User: Here is the target, the twitching motility protein PilT from Flavobacteriaceae: MLYLIDTNILITPHRKSNPIDIHPTYWNKMSEILERKDVISIDKVKNEIYRHKDVLFEWCEANVKDNFWQKSDIAISEYSEIQNWAQTQNYNQRALSEFADSENADPFILAYALNKLREDKIKISIVTLEVSDPNIIRAVKLPDVCLNFGIRYIDNNDFFREINAIF

And here is the starting design, a 65-residue minibinder: NETPEQEAWPLMNKLAEAIKEGKSKEEIEALEKEVQEAAKKGGLKIQKKILKVLKEFAKEYEARQ

A model of the two together, with the target as the first chain:
């Protein structure tokens, strides 16, 4: 199983439940988790995190190796397919415009996972804190896209259980 | 008659495949032009954003030389 880490898996703990300055055990364990060969993310997620030049940026520079970040450009065809699909749904124009933004990592995460699932036949799970909302029109939610394309997704706690990570 | 969206999406998929396959710069630029014209006819602002992403991918593929 390959695990693909969404941006919010790193940002939300830092901003809310486990700030880096007062939760060293959590972030030391996260450093170990992110060194696993079966745990990756993509360049567009890196760009989202690195844009802020904050404490999380500094932590990633010190603790996350370059080979953790994969190039998402391999999934250009899947990216186009996912954007086309979103346009055929009942999302409003603001939701579609935000989903089409080049700085939004979500469609690139989805495209990367779909490429690996289809072309490499690799079992992959997206790890995200987003929650499915099948009737929403104001945002394209990552889990709802996953459900349409047959992409597995799990939250952080299920991810930690699957890899036997104990904090 | 097809809607502007129905005309633009096949061209966008064709552009994505041409970039992935490493088609010539001339071929890619011609497809980019076709996509832009189709999106312009329909007032398709979101398709223009997606075209910008595909152009950035094309630059990434070219830079790998």
């Amino acid at each position: 199983m390959l695990y693909l880490i969404d941006t919010n898996i790193l940002i939300t703990p830092h901003r809310k439940s486990n700030p880096i300055d007062i939760h060293p055990t959590y972030w030391n364990k996260m450093s170990e988790i992110l060194e696993r060969k079966d745990v990756i993310s993509i360049d567009k997620v890196k760009n989202e995190i690195y844009r802020h030049k904050d404490v999380l940026f500094e932590w990633c520079e010190a603790n996350v190796k370059d080979n953790f970040w994969q190039k998402s450009d391999i999934a250009i065809s899947e990216y186009s397919e996912i954007q086309n699909w979103a346009q055929t749904q009942n999302y409003n124009q603001r939701a579609l415009s935000e989903f089409a933004d080049s700085e939004n990592a979500d469609p690139f995460i989805l495209a990367y996972a779909l490429n690996k699932l289809r072309e490499d036949k690799i079992k992959i799970s997206i790890v995200t804190l987003e929650v499915s909302d099948p009737n929403i029109i104001r945002a394209v939610k990552l889990p709802d896209v996953c459900l349409n394309f047959g992409i597995r997704y799990i939250d952080n706690n299920d991810f930690f259980r699957e890899i036997n990570a104990i904090f | 008659n097809e809607t502007p969206e129905q005309e633009a999406w096949p061209l966008m998929n064709k552009l994505a495949e041409a970039i992935k396959e490493g088609k010539s710069k001339e071929e890619i630029e011609a497809l980019e032009k076709e996509v832009q014209e189709a999106a312009k006819k329909g007032g398709l602002k979101i398709q223009k954003k997606i075209l910008k992403v595909l152009k950035e991918f094309a630059k990434e593929y070219e830079a790998r030389q």

Where do they meet?

Model: The binder's first and third helices lie against a target helix running through Ile76, Ser80 and Gln87, and reach the neighbouring surface around target Asp73 and Ala100. All structures and binding effects described here are predictions, with no measurement behind them.

User: What does Val53Ile do to the binder?

Model: It is predicted to bind more weakly. Val53, on the third helix, nestles against target Tyr79, Ser102 and Phe108. Isoleucine yields no reliable bound structure, perhaps because its extra carbon crowds that spot. The starting design remains the working design.

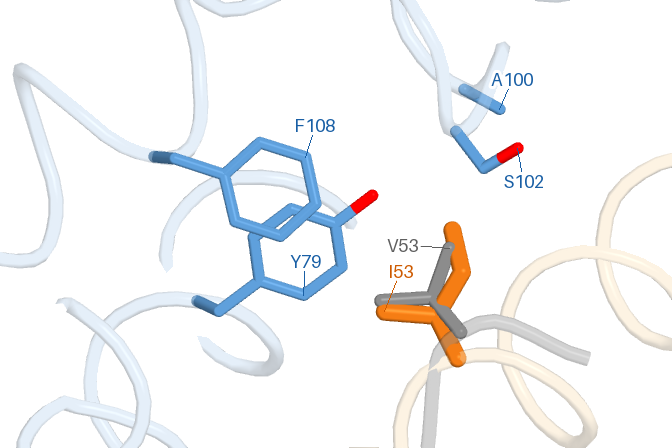
Val53Ile near target Tyr79, Ala100, Ser102 and Phe108, with the old side chain gray, the new one orange and target residues blue. In every panel, a dashed line is a polar contact in that particular model; the text counts only contacts that most of the models share.

User: What about Trp9Lys/Glu60Asn/Arg64Asp?

Model: This variant is also predicted to bind more weakly, and cannot be placed reliably. It removes the first-helix tryptophan lying across target Gln83, Asn84 and Gln87, and replaces Arg64's salt bridge to target Asp73 with a possible repulsion. Either could outweigh relieving the like-charge pairing of binder Glu60 with that aspartate. The changes are dropped.

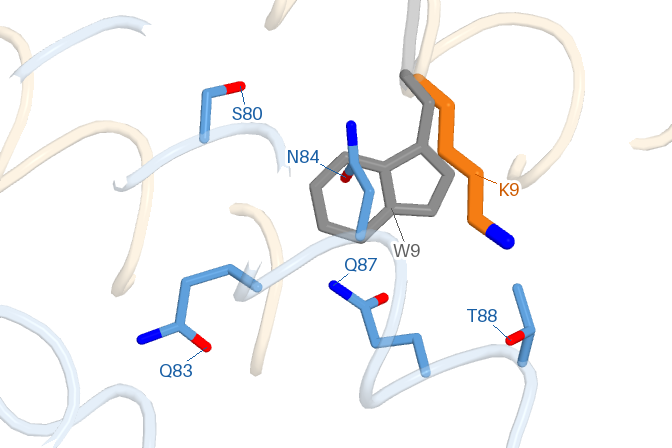
Trp9Lys beside target Gln83, Asn84 and Gln87.

User: And Lys49Asn/Glu56Ile, both on the third helix?

Model: The pair is predicted to bind more tightly and becomes the working design. Lys49 hydrogen-bonds to target Ser97, whereas the shorter asparagine bonds to the backbone of target Ala100 and Ser102. Glu56 hardly reaches the target, but isoleucine rests against target Asp73 and Phe108, plausibly adding nonpolar contact without an acidic charge.

The binder also shifts. Its Ile46 loses contact, while its Glu5 and Gln6 gain hydrogen bonds to target Gln93 and Gln87, respectively. Neither change can be credited alone.

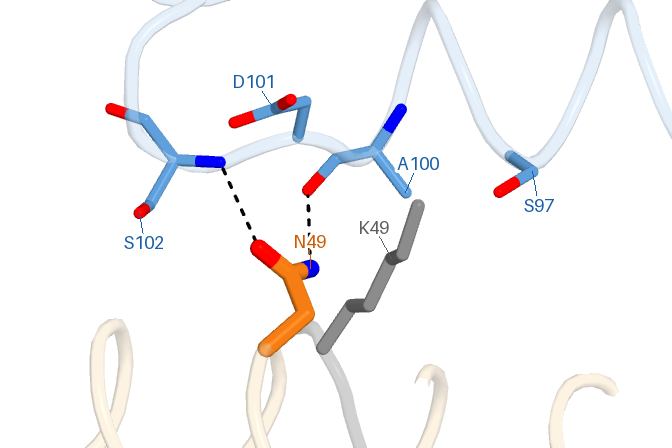
Lys49Asn among target Ser97, Ala100, Asp101 and Ser102.

User: How does Lys20Trp fare?

Model: It is predicted to bind far more weakly, so the lysine stays. Lys20, on the first helix, forms a salt bridge with target Glu119. Tryptophan is bulky and uncharged, which may explain why no dependable complex emerges.

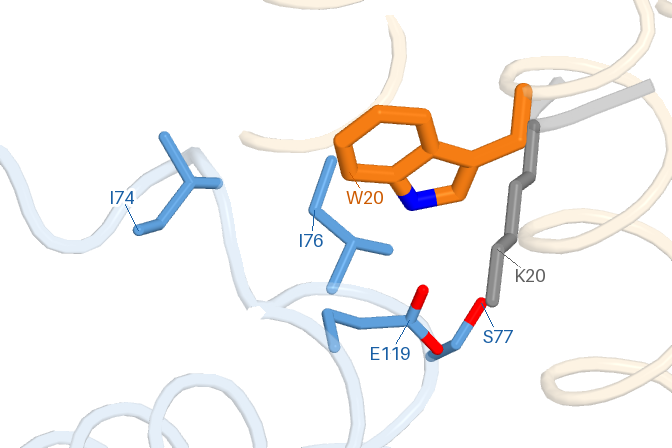
Lys20Trp with target Ile76, Ser77 and Glu119.

User: What happens with Glu17Ser/Asn49Phe?

Model: The prediction is much weaker binding, with no trustworthy placement, and the pair is discarded. Binder Glu17 hydrogen-bonds to target Ser77, which a short serine may not reach. Phenylalanine cannot make Asn49's side-chain bonds to the target backbone. Their separate effects are unknown.

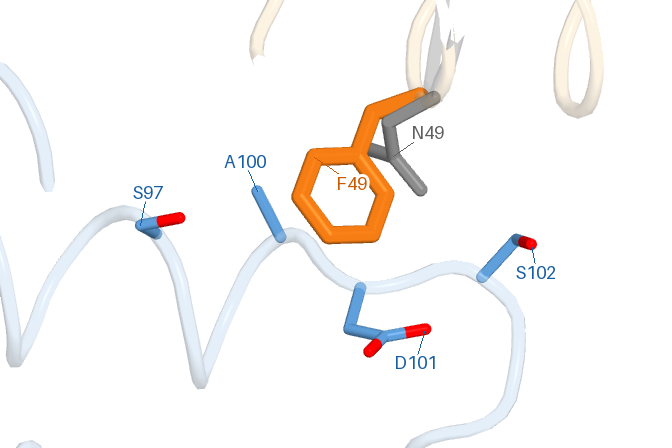
Asn49Phe near target Ala100, Asp101 and Ser102, with the variant laid onto the earlier design's pose.

User: And Asn13His?

Model: It is predicted to bind far more tightly and is carried forward. Asn13, midway along the first helix, touches and hydrogen-bonds to target Ser80. Histidine keeps that bond, adds one to the backbone of target Ser77, and lies against target Glu81 too. A flat ring with polar nitrogens seems well suited to this serine-rich surface, covering it while still offering hydrogen bonds.

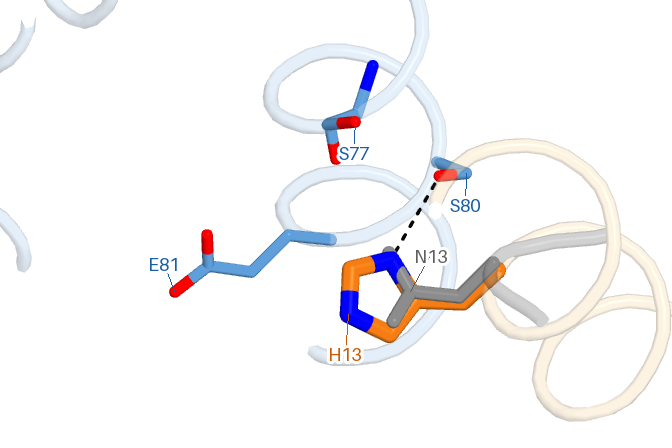
Asn13His against target Ser77, Ser80 and Glu81.

User: What does Gln6Tyr do?

Model: Predicted binding is about the same, so Gln6 stays. Near the start of the first helix, the glutamine touches target Gln87 and hydrogen-bonds to its backbone. Tyrosine gives up the bond but spreads onto target Thr88, apparently an even trade.

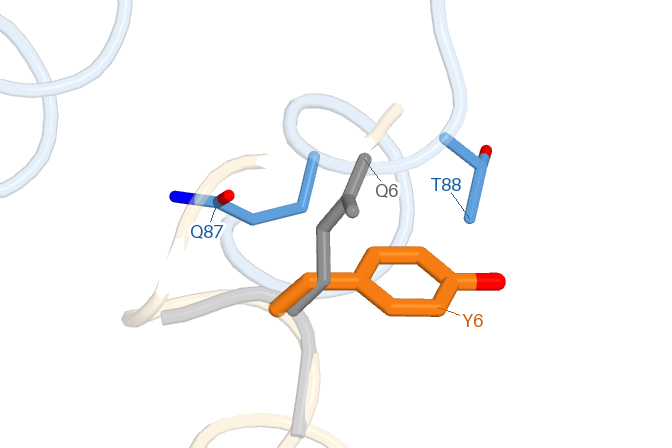
Gln6Tyr beside target Gln87 and Thr88.

User: What about Gln6Thr/Glu17His/Asn49Tyr?

Model: Together they are predicted to bind more weakly and are not kept. Thr6 loses steady contact, and His17 only grazes target Ser77. Tyr49 leaves the target loop around Ser102 to bond with target Gln83 and touch Gln87, Leu96 and Ala100. The binder shifts, taking its Trp9 off target Tyr79 and Ser80. The new contacts apparently do not repay those lost.

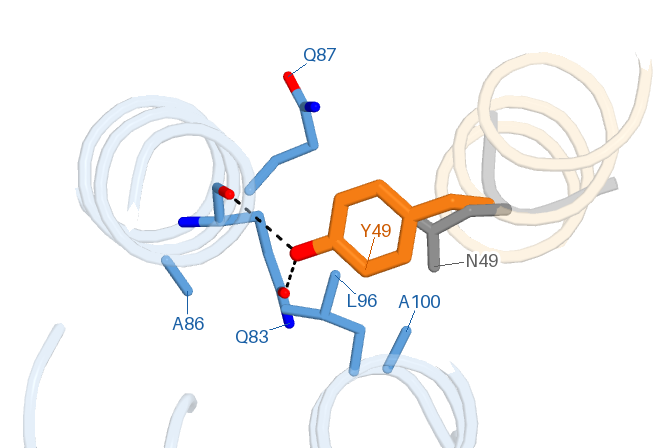
Asn49Tyr among target Gln83, Gln87, Leu96 and Ala100, with the old binder laid onto the new pose.

User: And Pro10Gln/Val53Thr?

Model: This pair is predicted to bind more tightly, giving a new working design. Val53 by now only skims target Tyr79, while the similarly sized threonine settles against it. Gln10 touches target Asn84 less than proline does, though removing proline may steady the first helix. Binder Asn49 moves its hydrogen bonding to the backbone of target Ser97, and binder Lys45 gains contact there. Which change matters more is unresolved.

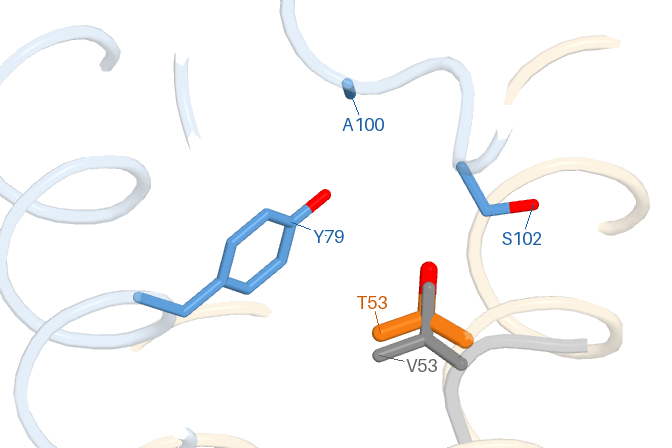
Val53Thr near target Tyr79, Ala100 and Ser102.

User: How does Glu5Phe/Trp9His come out?

Model: It is predicted to bind much more weakly and is set aside, with no reliable complex to inspect. Binder Glu5 has little contact at this stage, but Trp9 spans the target helix from Tyr79 to Gln87. Histidine's smaller ring probably cannot cover that surface, although the phenylalanine may contribute too.

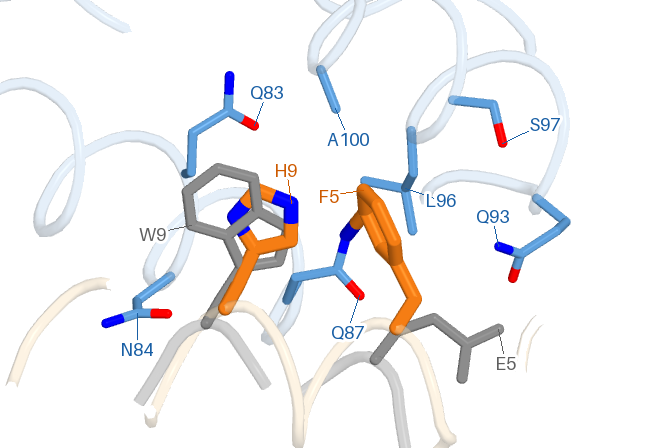
Glu5Phe/Trp9His with target Gln83, Asn84, Gln87 and Gln93.

User: What about Gln6Leu/Glu17Lys?

Model: Binding is predicted to be far weaker, so neither is kept. Leu6 trades the hydrogen bond to target Gln87 for contact with target Thr88, much as tyrosine does without penalty. Lys17 reverses a charge and loses the bond to target Ser77. That casts some suspicion on the lysine, but the contacts do not explain so large a drop.

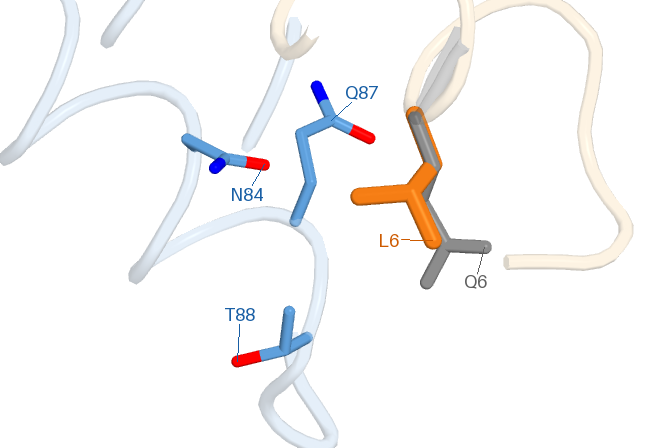
Gln6Leu near target Asn84, Gln87 and Thr88.

User: And Glu5Ser/Ala16Gly?

Model: This variant is predicted to bind far more weakly and is dropped. Position 5 has little contact either way. Ala16's methyl group sits against target Ile76 and Ser77, which glycine scarcely touches, and binder Gln6 and Trp9 lose interactions with target Gln87. Glycine may both leave a gap and loosen the helix, though its effect is not isolated.

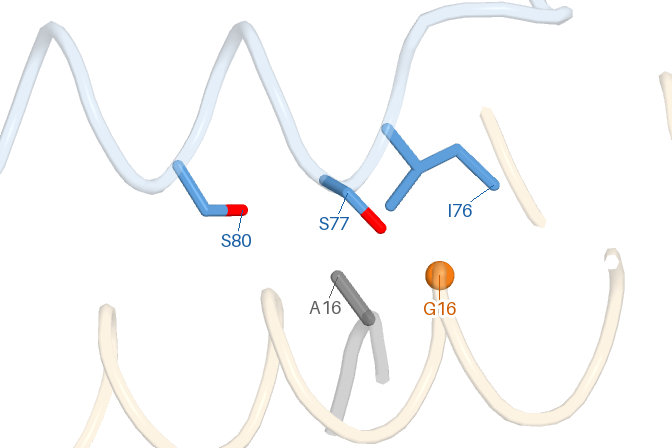
Ala16Gly facing target Ile76, Ser77 and Ser80.

User: What does Trp9His/Ala16Phe do?

Model: Much weaker binding is predicted, without a credible bound structure, and the working design stands. Histidine again shrinks the broad ring at binder position 9, while phenylalanine may be too large for Ala16's close fit against target Ile76 and Ser77. Either could be responsible.

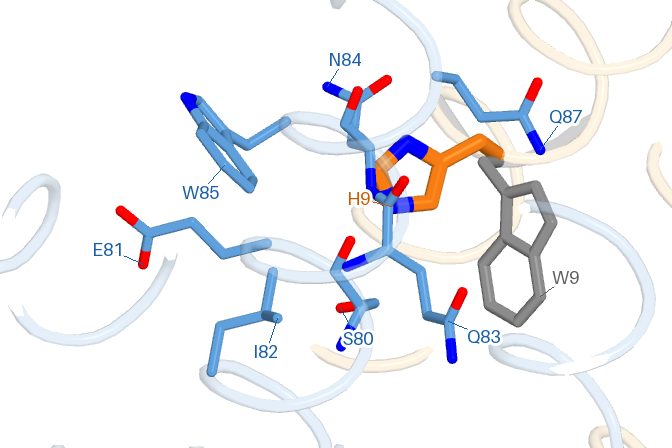
Trp9His near target Gln83, Asn84 and Gln87, with the variant laid onto the earlier design's pose.

User: How about Pro4Val/Glu7Arg/Glu17Leu?

Model: The combination is predicted to bind more tightly and is adopted. Binder positions 4 and 7 make no steady contact before or after, and Leu17 gives up the hydrogen bond to target Ser77, so that bond appears dispensable. Elsewhere, binder Glu5 bonds to target Gln87 and binder Lys45 forms a salt bridge with target Asp101. The benefit may be indirect, through helix shape or reduced negative charge, since the changed residues' own contacts do not explain it.

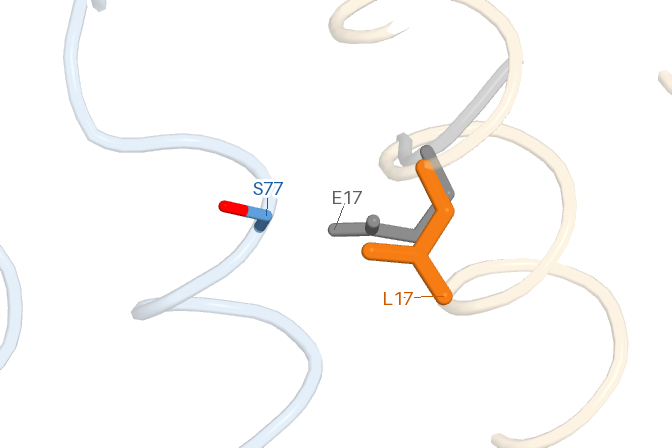
Glu17Leu beside target Ser77.

User: And Phe57Val/Glu60Asn?

Model: It is predicted to bind far more weakly and is not kept. Phe57, on the third helix, covers target Ile76, Tyr79 and Ser80, while valine reaches only Ile76. Binder Glu60 now has a salt bridge to target Lys71, which asparagine exchanges for a hydrogen bond to the backbone of target Asp73. Lost packing and lost charge pairing could both matter.

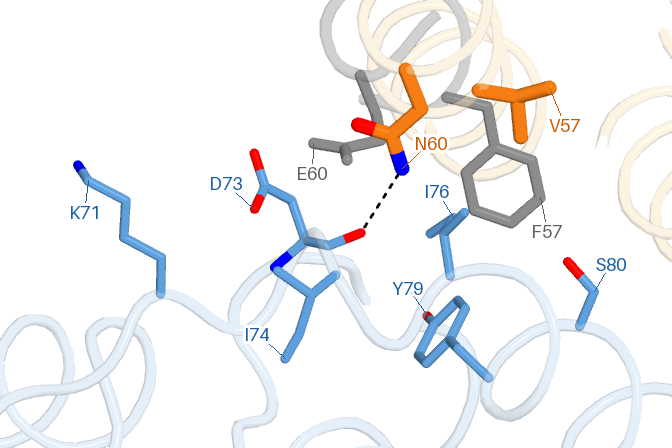
Phe57Val/Glu60Asn with target Lys71, Asp73, Ile76, Tyr79 and Ser80.

User: What happens with Glu5His/His13Gln?

Model: The pair is predicted to bind much more weakly, so both are dropped. His5 loses the glutamate's bond to target Gln87. Gln13 only brushes target Ser77, Ser80 and Glu81, without the histidine's hydrogen bonds. Together with the Asn13His round, this suggests that an amide is a poor substitute for the ring here.

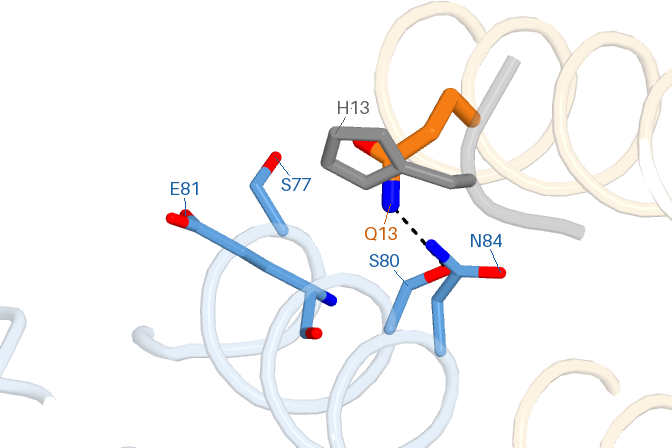
His13Gln near target Ser77, Ser80 and Glu81.

User: What about Phe57Trp/Ala63Asn?

Model: Far weaker binding is predicted, and the working design is unchanged. Binder position 63 has almost no contact with either residue. Trp57 keeps target Ile76 and Ser80 but loses Tyr79. Binder Thr53 also leaves that tyrosine, and binder Glu60 loses its salt bridge. The larger ring may disturb how the third helix sits.

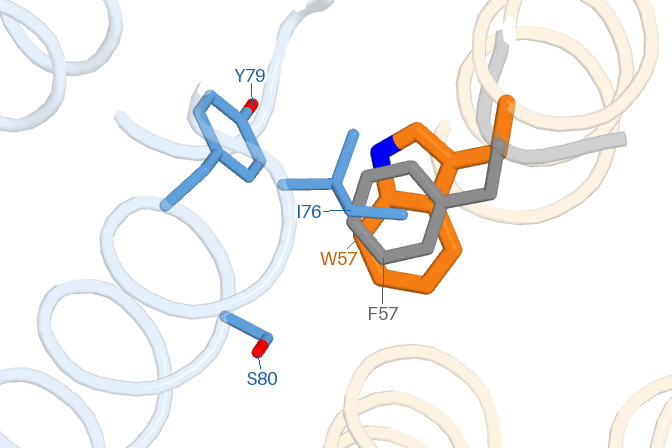
Phe57Trp against target Ile76, Tyr79 and Ser80.

User: And Glu5Gln/Phe57Ala?

Model: This variant is predicted to bind far more weakly and is discarded. Gln5 keeps the hydrogen bond to target Gln87 and adds one to target Gln93. Ala57, however, only grazes target Ile76, and binder Ile19 loses that residue too. Removing the phenyl ring is the likelier cause.

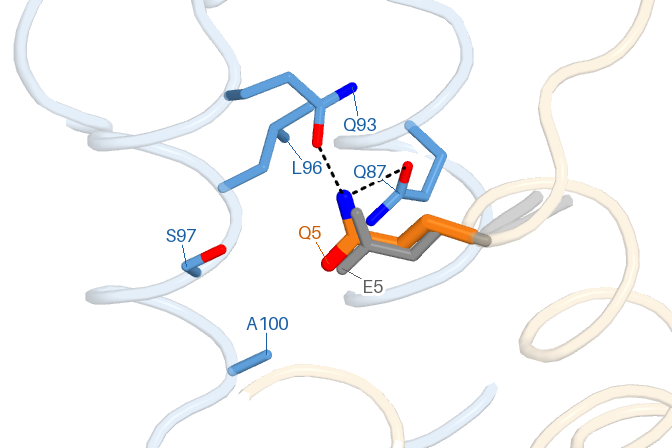
Glu5Gln near target Gln87 and Gln93.

User: Which design comes out best overall?

Model: The working design from the Pro4Val/Glu7Arg/Glu17Leu round: NETVEQRAWQLMHKLALAIKEGKSKEEIEALEKEVQEAAKKGGLKIQKNILKTLKIFAKEYEARQ

It also carries Lys49Asn/Glu56Ile, Asn13His and Pro10Gln/Val53Thr. It is predicted to bind far more tightly than the start, with a confidently modelled interface.

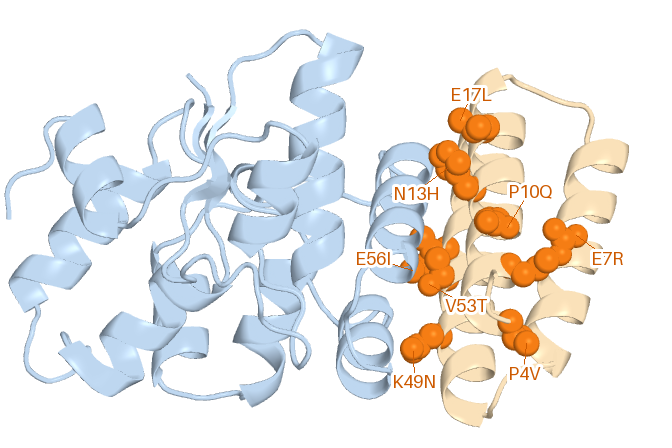
The final complex, with the target pale blue, the binder pale orange and side chains that differ from the start as orange spheres.

User: So what does this target want from a binder?

Model: The predictions favor close coverage of the target helix from Ile76 to Gln87. On the binder's first helix, that means a broad tryptophan at 9, a hydrogen-bonding histidine at 13 and a small alanine at 16. On the third, it means phenylalanine at 57 over target Ile76 and Tyr79, with compact threonine at 53, asparagine at 49 and nonpolar isoleucine at 56.

Around the edges, the favored design pairs binder Lys20, Lys45 and Glu60 with target Glu119, Asp101 and Lys71, respectively. Binder position 6 tolerates tyrosine, and 17 need not hydrogen-bond.

The predictions disfavor tryptophan at 20 and, in the starting design, isoleucine at 53. They also argue against shrinking 9, an amide at 13, resizing 16 or 57, and aromatic rings at 49. Support is most direct for His13 and Lys20, each tested by a lone change, while most other preferences are inferred from changes made together.